The binder covers a surface formed mostly by β-strands on a WYL domain-containing protein from Paenibacillus. A phenylalanine, an isoleucine and a leucine make a hydrophobic patch there, bordered by charged side chains and accessible backbone groups.

Target sequence: MLPWQKYTGRMVEIIYGDRSGQFSKRMIVIRSVQPDFIRAYCMERGAVRCFAIDRILAVQPVPSVKRTPSTSARQRELA

The starting design is a 66-residue minibinder that meets this surface with its second and third helices: SIRRRIRREFNRARRRLIALGASEKVLRKLDEREEKLKRFAPALRKNPEQLETVVERIAAIVYRSQ

The predicted pose of the binder on its target:
Amino acid sequence: MLPWQKYTGRMVEIIYGDRSGQFSKRMIVIRSVQPDFIRAYCMERGAVRCFAIDRILAVQPVPSVKRTPSTSARQRELA
Amino acid sequence: SIRRRIRREFNRARRRLIALGASEKVLRKLDEREEKLKRFAPALRKNPEQLETVVERIAAIVYRSQ
Repeated sequence: MLPWQKYTGRMVEIIYGDRSGQFSKRMIVIRSVQPDFIRAYCMERGAVRCFAIDRILAVQPVPSVKRTPSTSARQRELA
Repeated sequence: SIRRRIRREFNRARRRLIALGASEKVLRKLDEREEKLKRFAPALRKNPEQLETVVERIAAIVYRSQ
């Protein structure tokens, strides 16, 4: 079980099971952690998304990678 | 039946990790992921063809974590 708070601001690789039944590898930058979900910038979507923690099957911190600059906290709201 | 396929795929992954010298800690993490993936049986029934790939990806992440 990953202590998600320690990874805020970090890029991680996750295996995620979405509601359509697709499982995919995603690169995300964690922005905030809630009990049941995290808000994270999704590199593939170019936007902050909510990821349900119980849908995250595996997580690996990405060491020494180019991070998305965090100059903008005003990304648009969740879709 | 999908839950039985999940167990079979994880048994295969477990054997591969043992052959690679994975620690008992890693193998316990793999078992935890198996239980979590079983909760996705409804989703996996919609797209059962992805099961081998999902388990391989999970196993790779777990192995790299040691």

All structures and outcomes here are computed predictions, plausible but untested by experiment.

## Mutant 1

Q: Would R33M with F40Q help or hurt the interaction with the target?

A: Hurt, and badly, the prediction says. In binder helix 2, R33 hydrogen-bonds to the backbone of target L57, while F40 rests against target F23, R55 and L57. Methionine cannot donate that bond, and glutamine is a polar substitute for an aromatic ring. Either loss could explain why the mutant has no reliable placement.

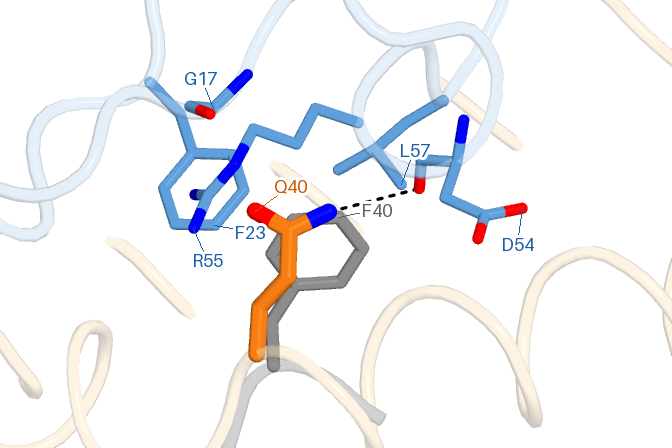
F40Q, with the old side chain gray, the new one orange, and target F23, R55 and L57 among the blue residues. Each close-up shows one of several predicted models, with close polar atoms joined by dashes; only those that persist from model to model count as bonds in the text.

## Mutant 2

Q: Do R57K and R64K bring stronger binding than the current lead's?

A: No; predicted binding is about level. Both helix 3 changes preserve positive charge. K57 still touches target I15, and K64 keeps the salt bridge to target E13, though a hydrogen bond to target Q60 becomes simple packing.

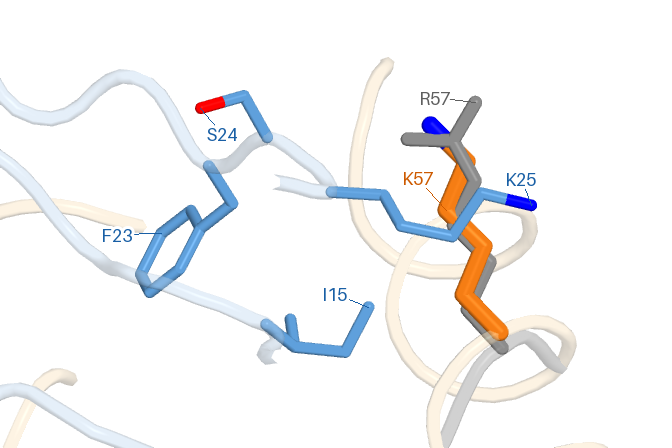
R57K beside target I15, F23 and K25.

## Mutant 3

Q: If I introduce L44K and V54Y, does binding go down?

A: Yes, it is predicted to drop sharply, leaving no dependable complex. Binder L44 and V54 meet target F23 from different helices. Lysine probably puts charge in an oily contact, and tyrosine may crowd it.

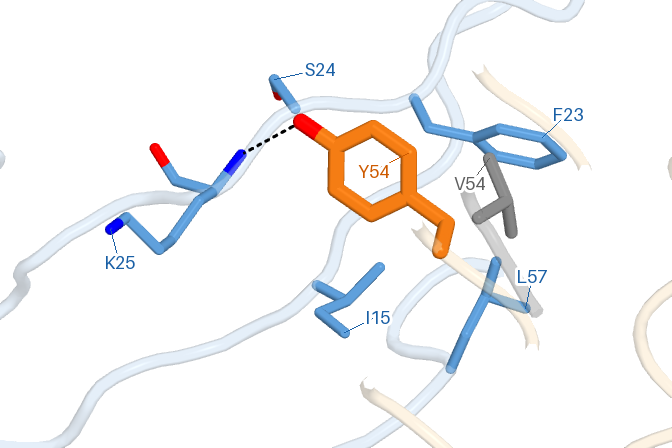
V54Y near target I15, F23 and L57.

## Mutant 4

Q: Would L44K with R57K help or hurt?

A: Hurt severely, as modelled, with docking uncertain. Since R57K is tolerated in mutant 2, suspicion falls on replacing the leucine against target F23.

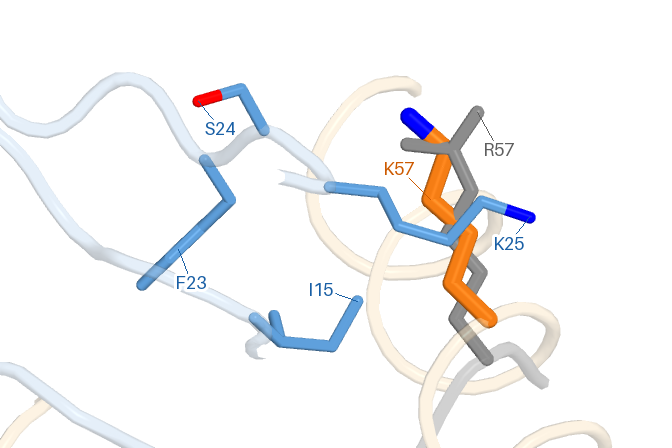
R57K with target I15, F23 and K25.

## Mutant 5

Q: Do R33Y and L44W strengthen binding?

A: No, computed binding weakens greatly, and no clear arrangement emerges. Tyrosine may miss arginine's bond to the target L57 backbone, while tryptophan, though hydrophobic, may be too large beside target F23.

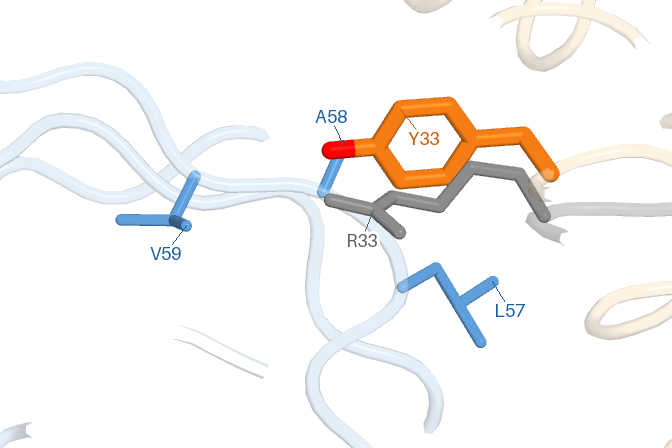
R33Y near target L57, A58 and V59.

## Mutant 6

Q: If I make A43V and K46Y, does binding fall?

A: Yes, steeply in the prediction. Binder A43 only grazes target G21, and binder K46 has no lasting target contact, so the contacts do not readily explain why these helix 2 changes unsettle docking.

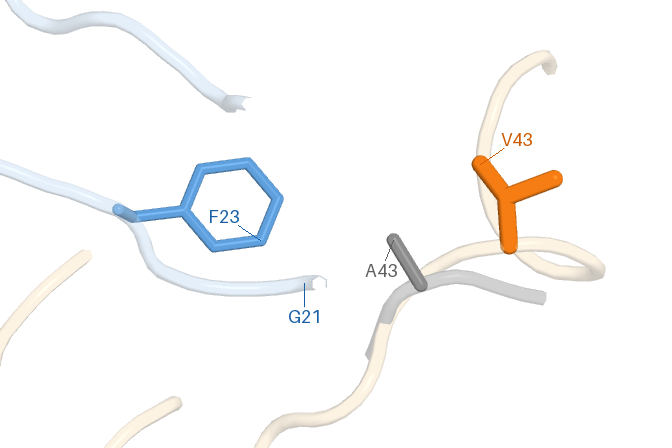
A43V overlaid on the earlier design's pose, near target G21 and F23.

## Mutant 7

Q: Would R33A with R57K help or hurt?

A: Help, by a large predicted margin, and both changes enter the current lead. A33 gives up the backbone bond to target L57, while K57 stays against target I15. Binder F40 now reaches target G17, and binder I61 adds target E13 and V59. Meanwhile binder L37 leaves target L57, and binder Q50 loses its bond to the target F23 backbone. The smaller residue at 33 may let the helices settle differently, though neither change is tested alone.

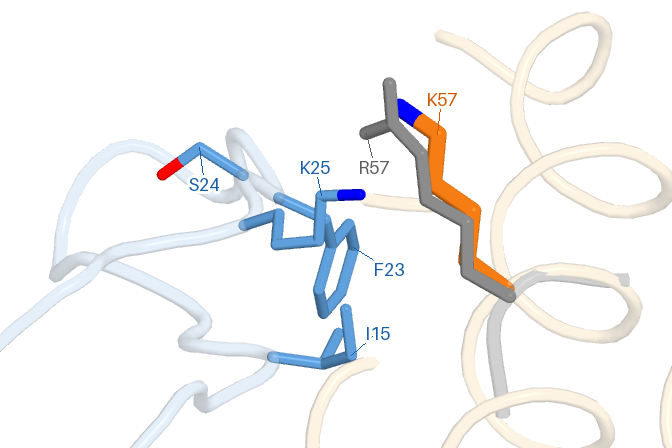
R57K alongside target I15, F23 and K25.

## Mutant 8

Q: Do K36F and Q50W give stronger binding than the current lead's?

A: No, expected binding is far weaker, without a trustworthy placement. Binder K36 hydrogen-bonds to the backbone of target I53 and I56, and binder Q50 to that of target G21. Bulky rings probably cannot reproduce these links.

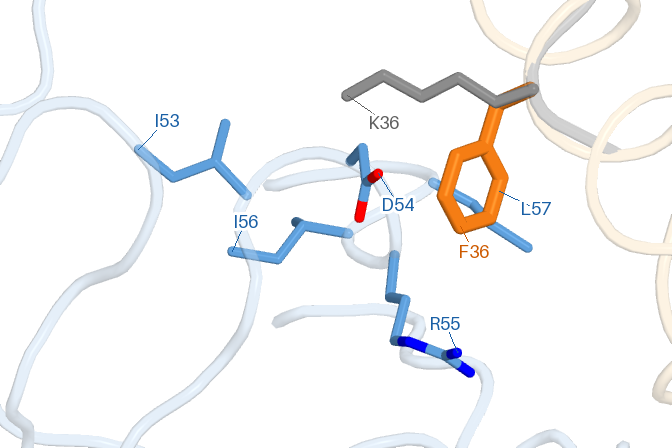
K36F overlaid on the earlier design's pose, near target I53, I56 and L57.

## Mutant 9

Q: If I introduce K29V and Q50Y, does binding go down?

A: Yes, modelled binding drops a long way. Binder position 29 stays off the interface. Y50 bonds to and lies against target Q22, abandoning glutamine's contacts with target G21 and F23, and binder K36 loses its bond to target I53. The new contacts seem a poor exchange.

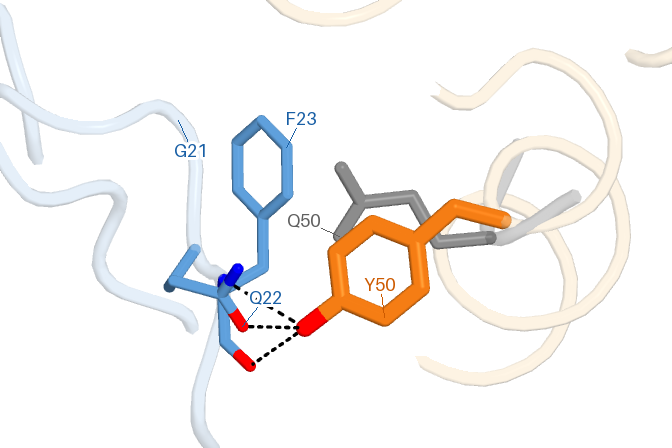
Q50Y beside target G21, Q22 and F23.

## Mutant 10

Q: Would A41L with K57R help or hurt?

A: Neither, really, by prediction, so the current lead stays. Binder position 41 makes no steady target contact, and arginine at 57 meets target I15 as lysine does. A salt bridge appears between binder R39 and target D54 without evident net benefit. Reversing R57K at so little cost points toward R33A as the useful change in mutant 7.

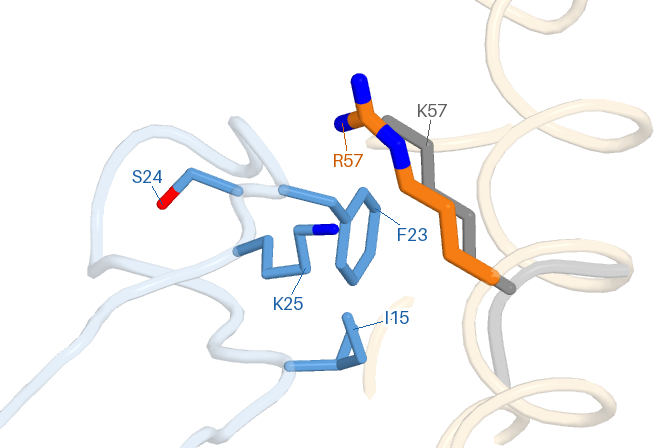
K57R near target I15, F23 and K25.

## Mutant 11

Q: Do K36Y and A43D bring about stronger binding?

A: No, predicted binding weakens greatly and docking becomes uncertain. Tyrosine removes the amine that bonds to the target I53 and I56 backbone, while aspartate may place an unwelcome charge by target G21.

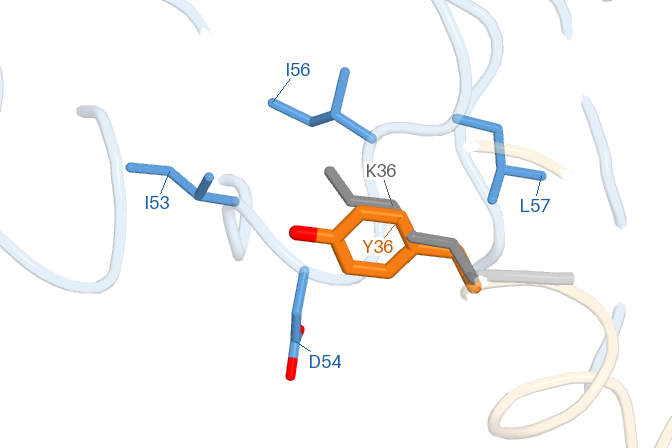
K36Y overlaid on the earlier design's pose, beside target I53, D54 and I56.

## Mutant 12

Q: If I pair K36Y with L44K, does binding fall?

A: Yes, a large fall is computed, with no settled complex. Helix 2 presumably loses both its hydrogen bonds to the target backbone and a nonpolar contact with target F23.

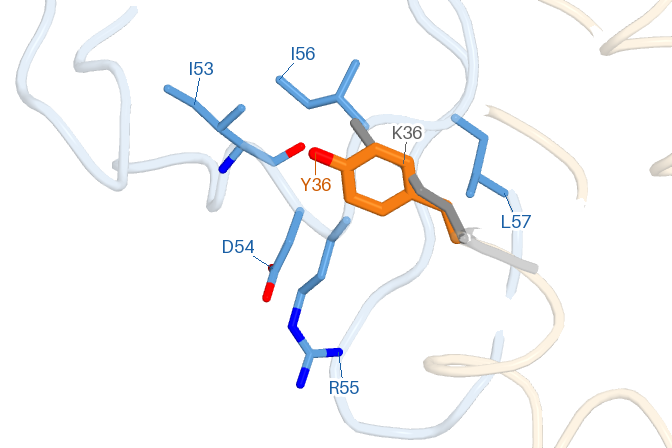
K36Y overlaid on the earlier design's pose, with target I53 through L57.

## Mutant 13

Q: Would L44Y with K57V help or hurt?

A: Hurt, according to the model. Y44 keeps target F23 and adds target G21, and V57 still meets target I15. Contacts grow around target D54 and L57, but binder F40 loses target G17 and F23, and binder I61 loses target E13. The tyrosine may be displacing F40 from a better position.

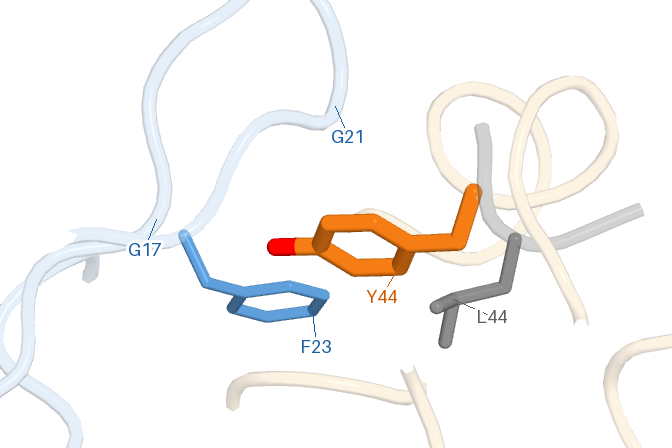
L44Y near target G17, G21 and F23.

## Mutant 14

Q: Do K29Y and K36Y strengthen binding?

A: No, it is expected to be much weaker, and the binder's position is unresolved. Binder K29 has no steady target partner, so losing binder K36's bonds to the target backbone is the likelier cause.

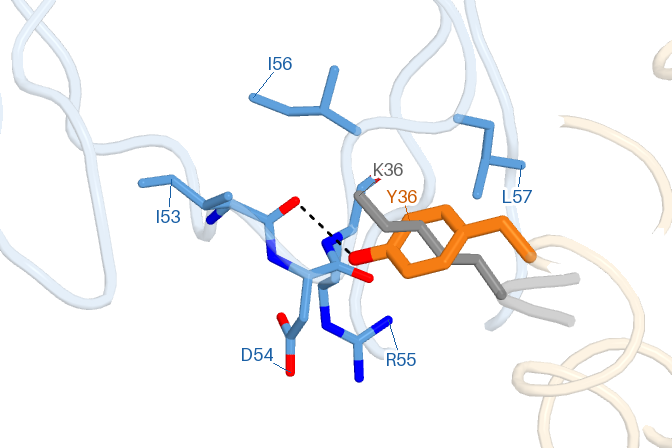
K36Y beside target I53, I56 and L57.

## Mutant 15

Q: If I make A33F and V54Y, does binding go down?

A: Yes, heavily in the model, which finds no convincing fit. Phenylalanine adds bulk where alanine just brushes target L57, and tyrosine may overfill valine's space against target F23.

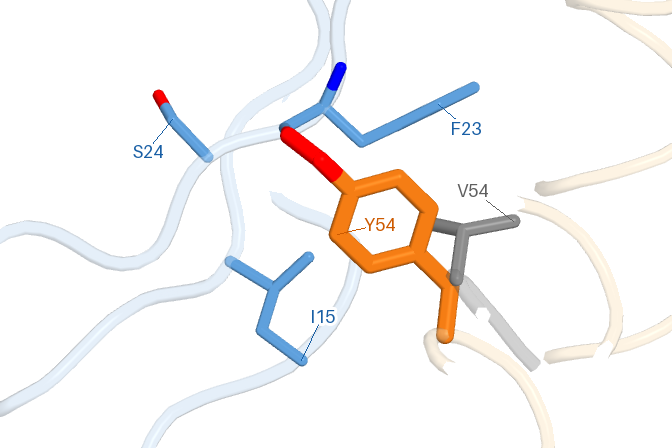
V54Y with target I15, F23 and S24.

## Mutant 16

Q: Would I58W with I61H help or hurt?

A: Hurt greatly, by prediction, with no reliable docking. In helix 3, I58 covers target I15 and L57, while I61 spans target E13, I15 and A58 through Q60. Larger tryptophan and more polar histidine probably fit these strands poorly.

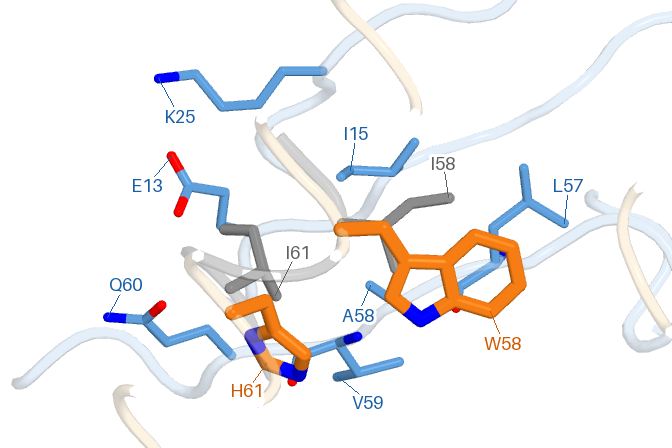
I58W and I61H near target E13, I15 and L57 through Q60.

## Mutant 17

Q: Do I6M and R64K bring stronger binding than the current lead's?

A: Yes, stronger binding is predicted, and both changes are kept. Position 6, in helix 1, stays off the interface. K64 retains contact with target Q60 but lies near the like charge of target K25, and binder L37 regains target L57. That packing may help, but the contacts do not reveal which change is responsible.

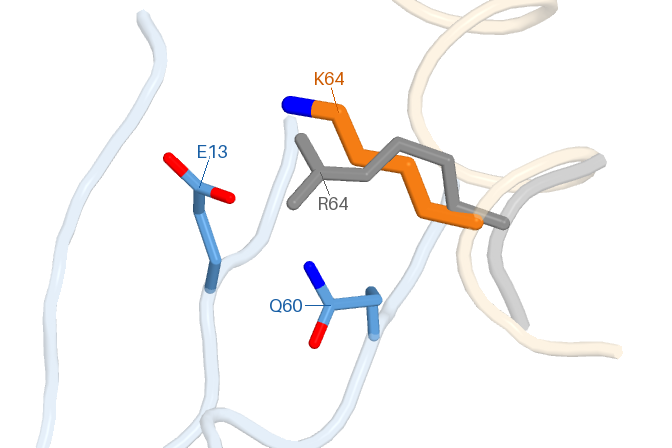
R64K beside target E13 and Q60.

## Mutant 18

Q: If I introduce A33L and Q50V, does binding fall?

A: Yes, computed binding falls sharply, and placement is doubtful. Valine cannot supply glutamine's hydrogen bond to the target G21 backbone, and leucine may crowd target L57.

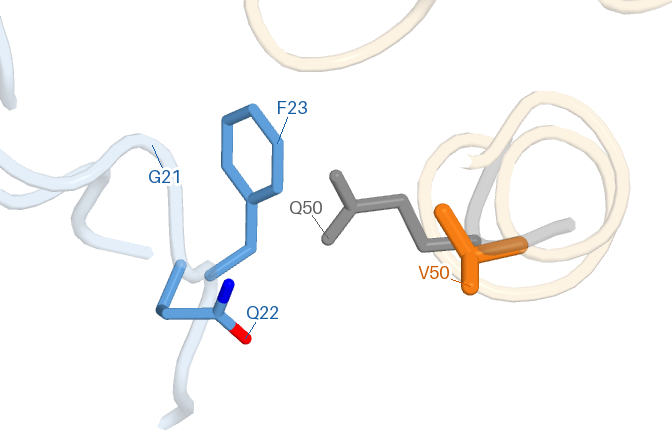
Q50V overlaid on the earlier design's pose, near target G21, Q22 and F23.

## What the target wants

The best design is mutant 17, carrying I6M, R33A, R57K and R64K, and predicted to bind far better than the start: SIRRRMRREFNRARRRLIALGASEKVLRKLDEAEEKLKRFAPALRKNPEQLETVVEKIAAIVYKSQ

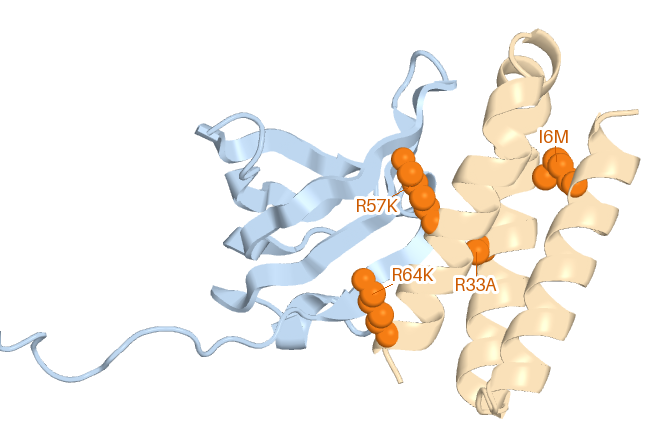
The final complex, with the target pale blue, the binder pale orange and the changed side chains as orange spheres.

The predictions favor a closely fitted hydrophobic center. Binder L37, F40, L44 and V54 surround target F23, binder I58 and I61 cover target I15, and binder L37 and I58 share target L57. Around this center they favor polar side chains that reach the target's backbone: binder K36 to target I53 and I56, and binder Q50 to target G21. Binder R39 adds a salt bridge to target D54.

Small alanines appear to suit binder positions 33 and 43, while 57 and 64 accept lysine or arginine. Because every mutant carries two changes, preferences at single positions remain inferences. On that footing, the predictions favor avoiding charge at binder position 44, large rings at 44, 54 and 58, polar replacements at 40 and 61, and anything that sacrifices the backbone hydrogen bonds made by 36 and 50.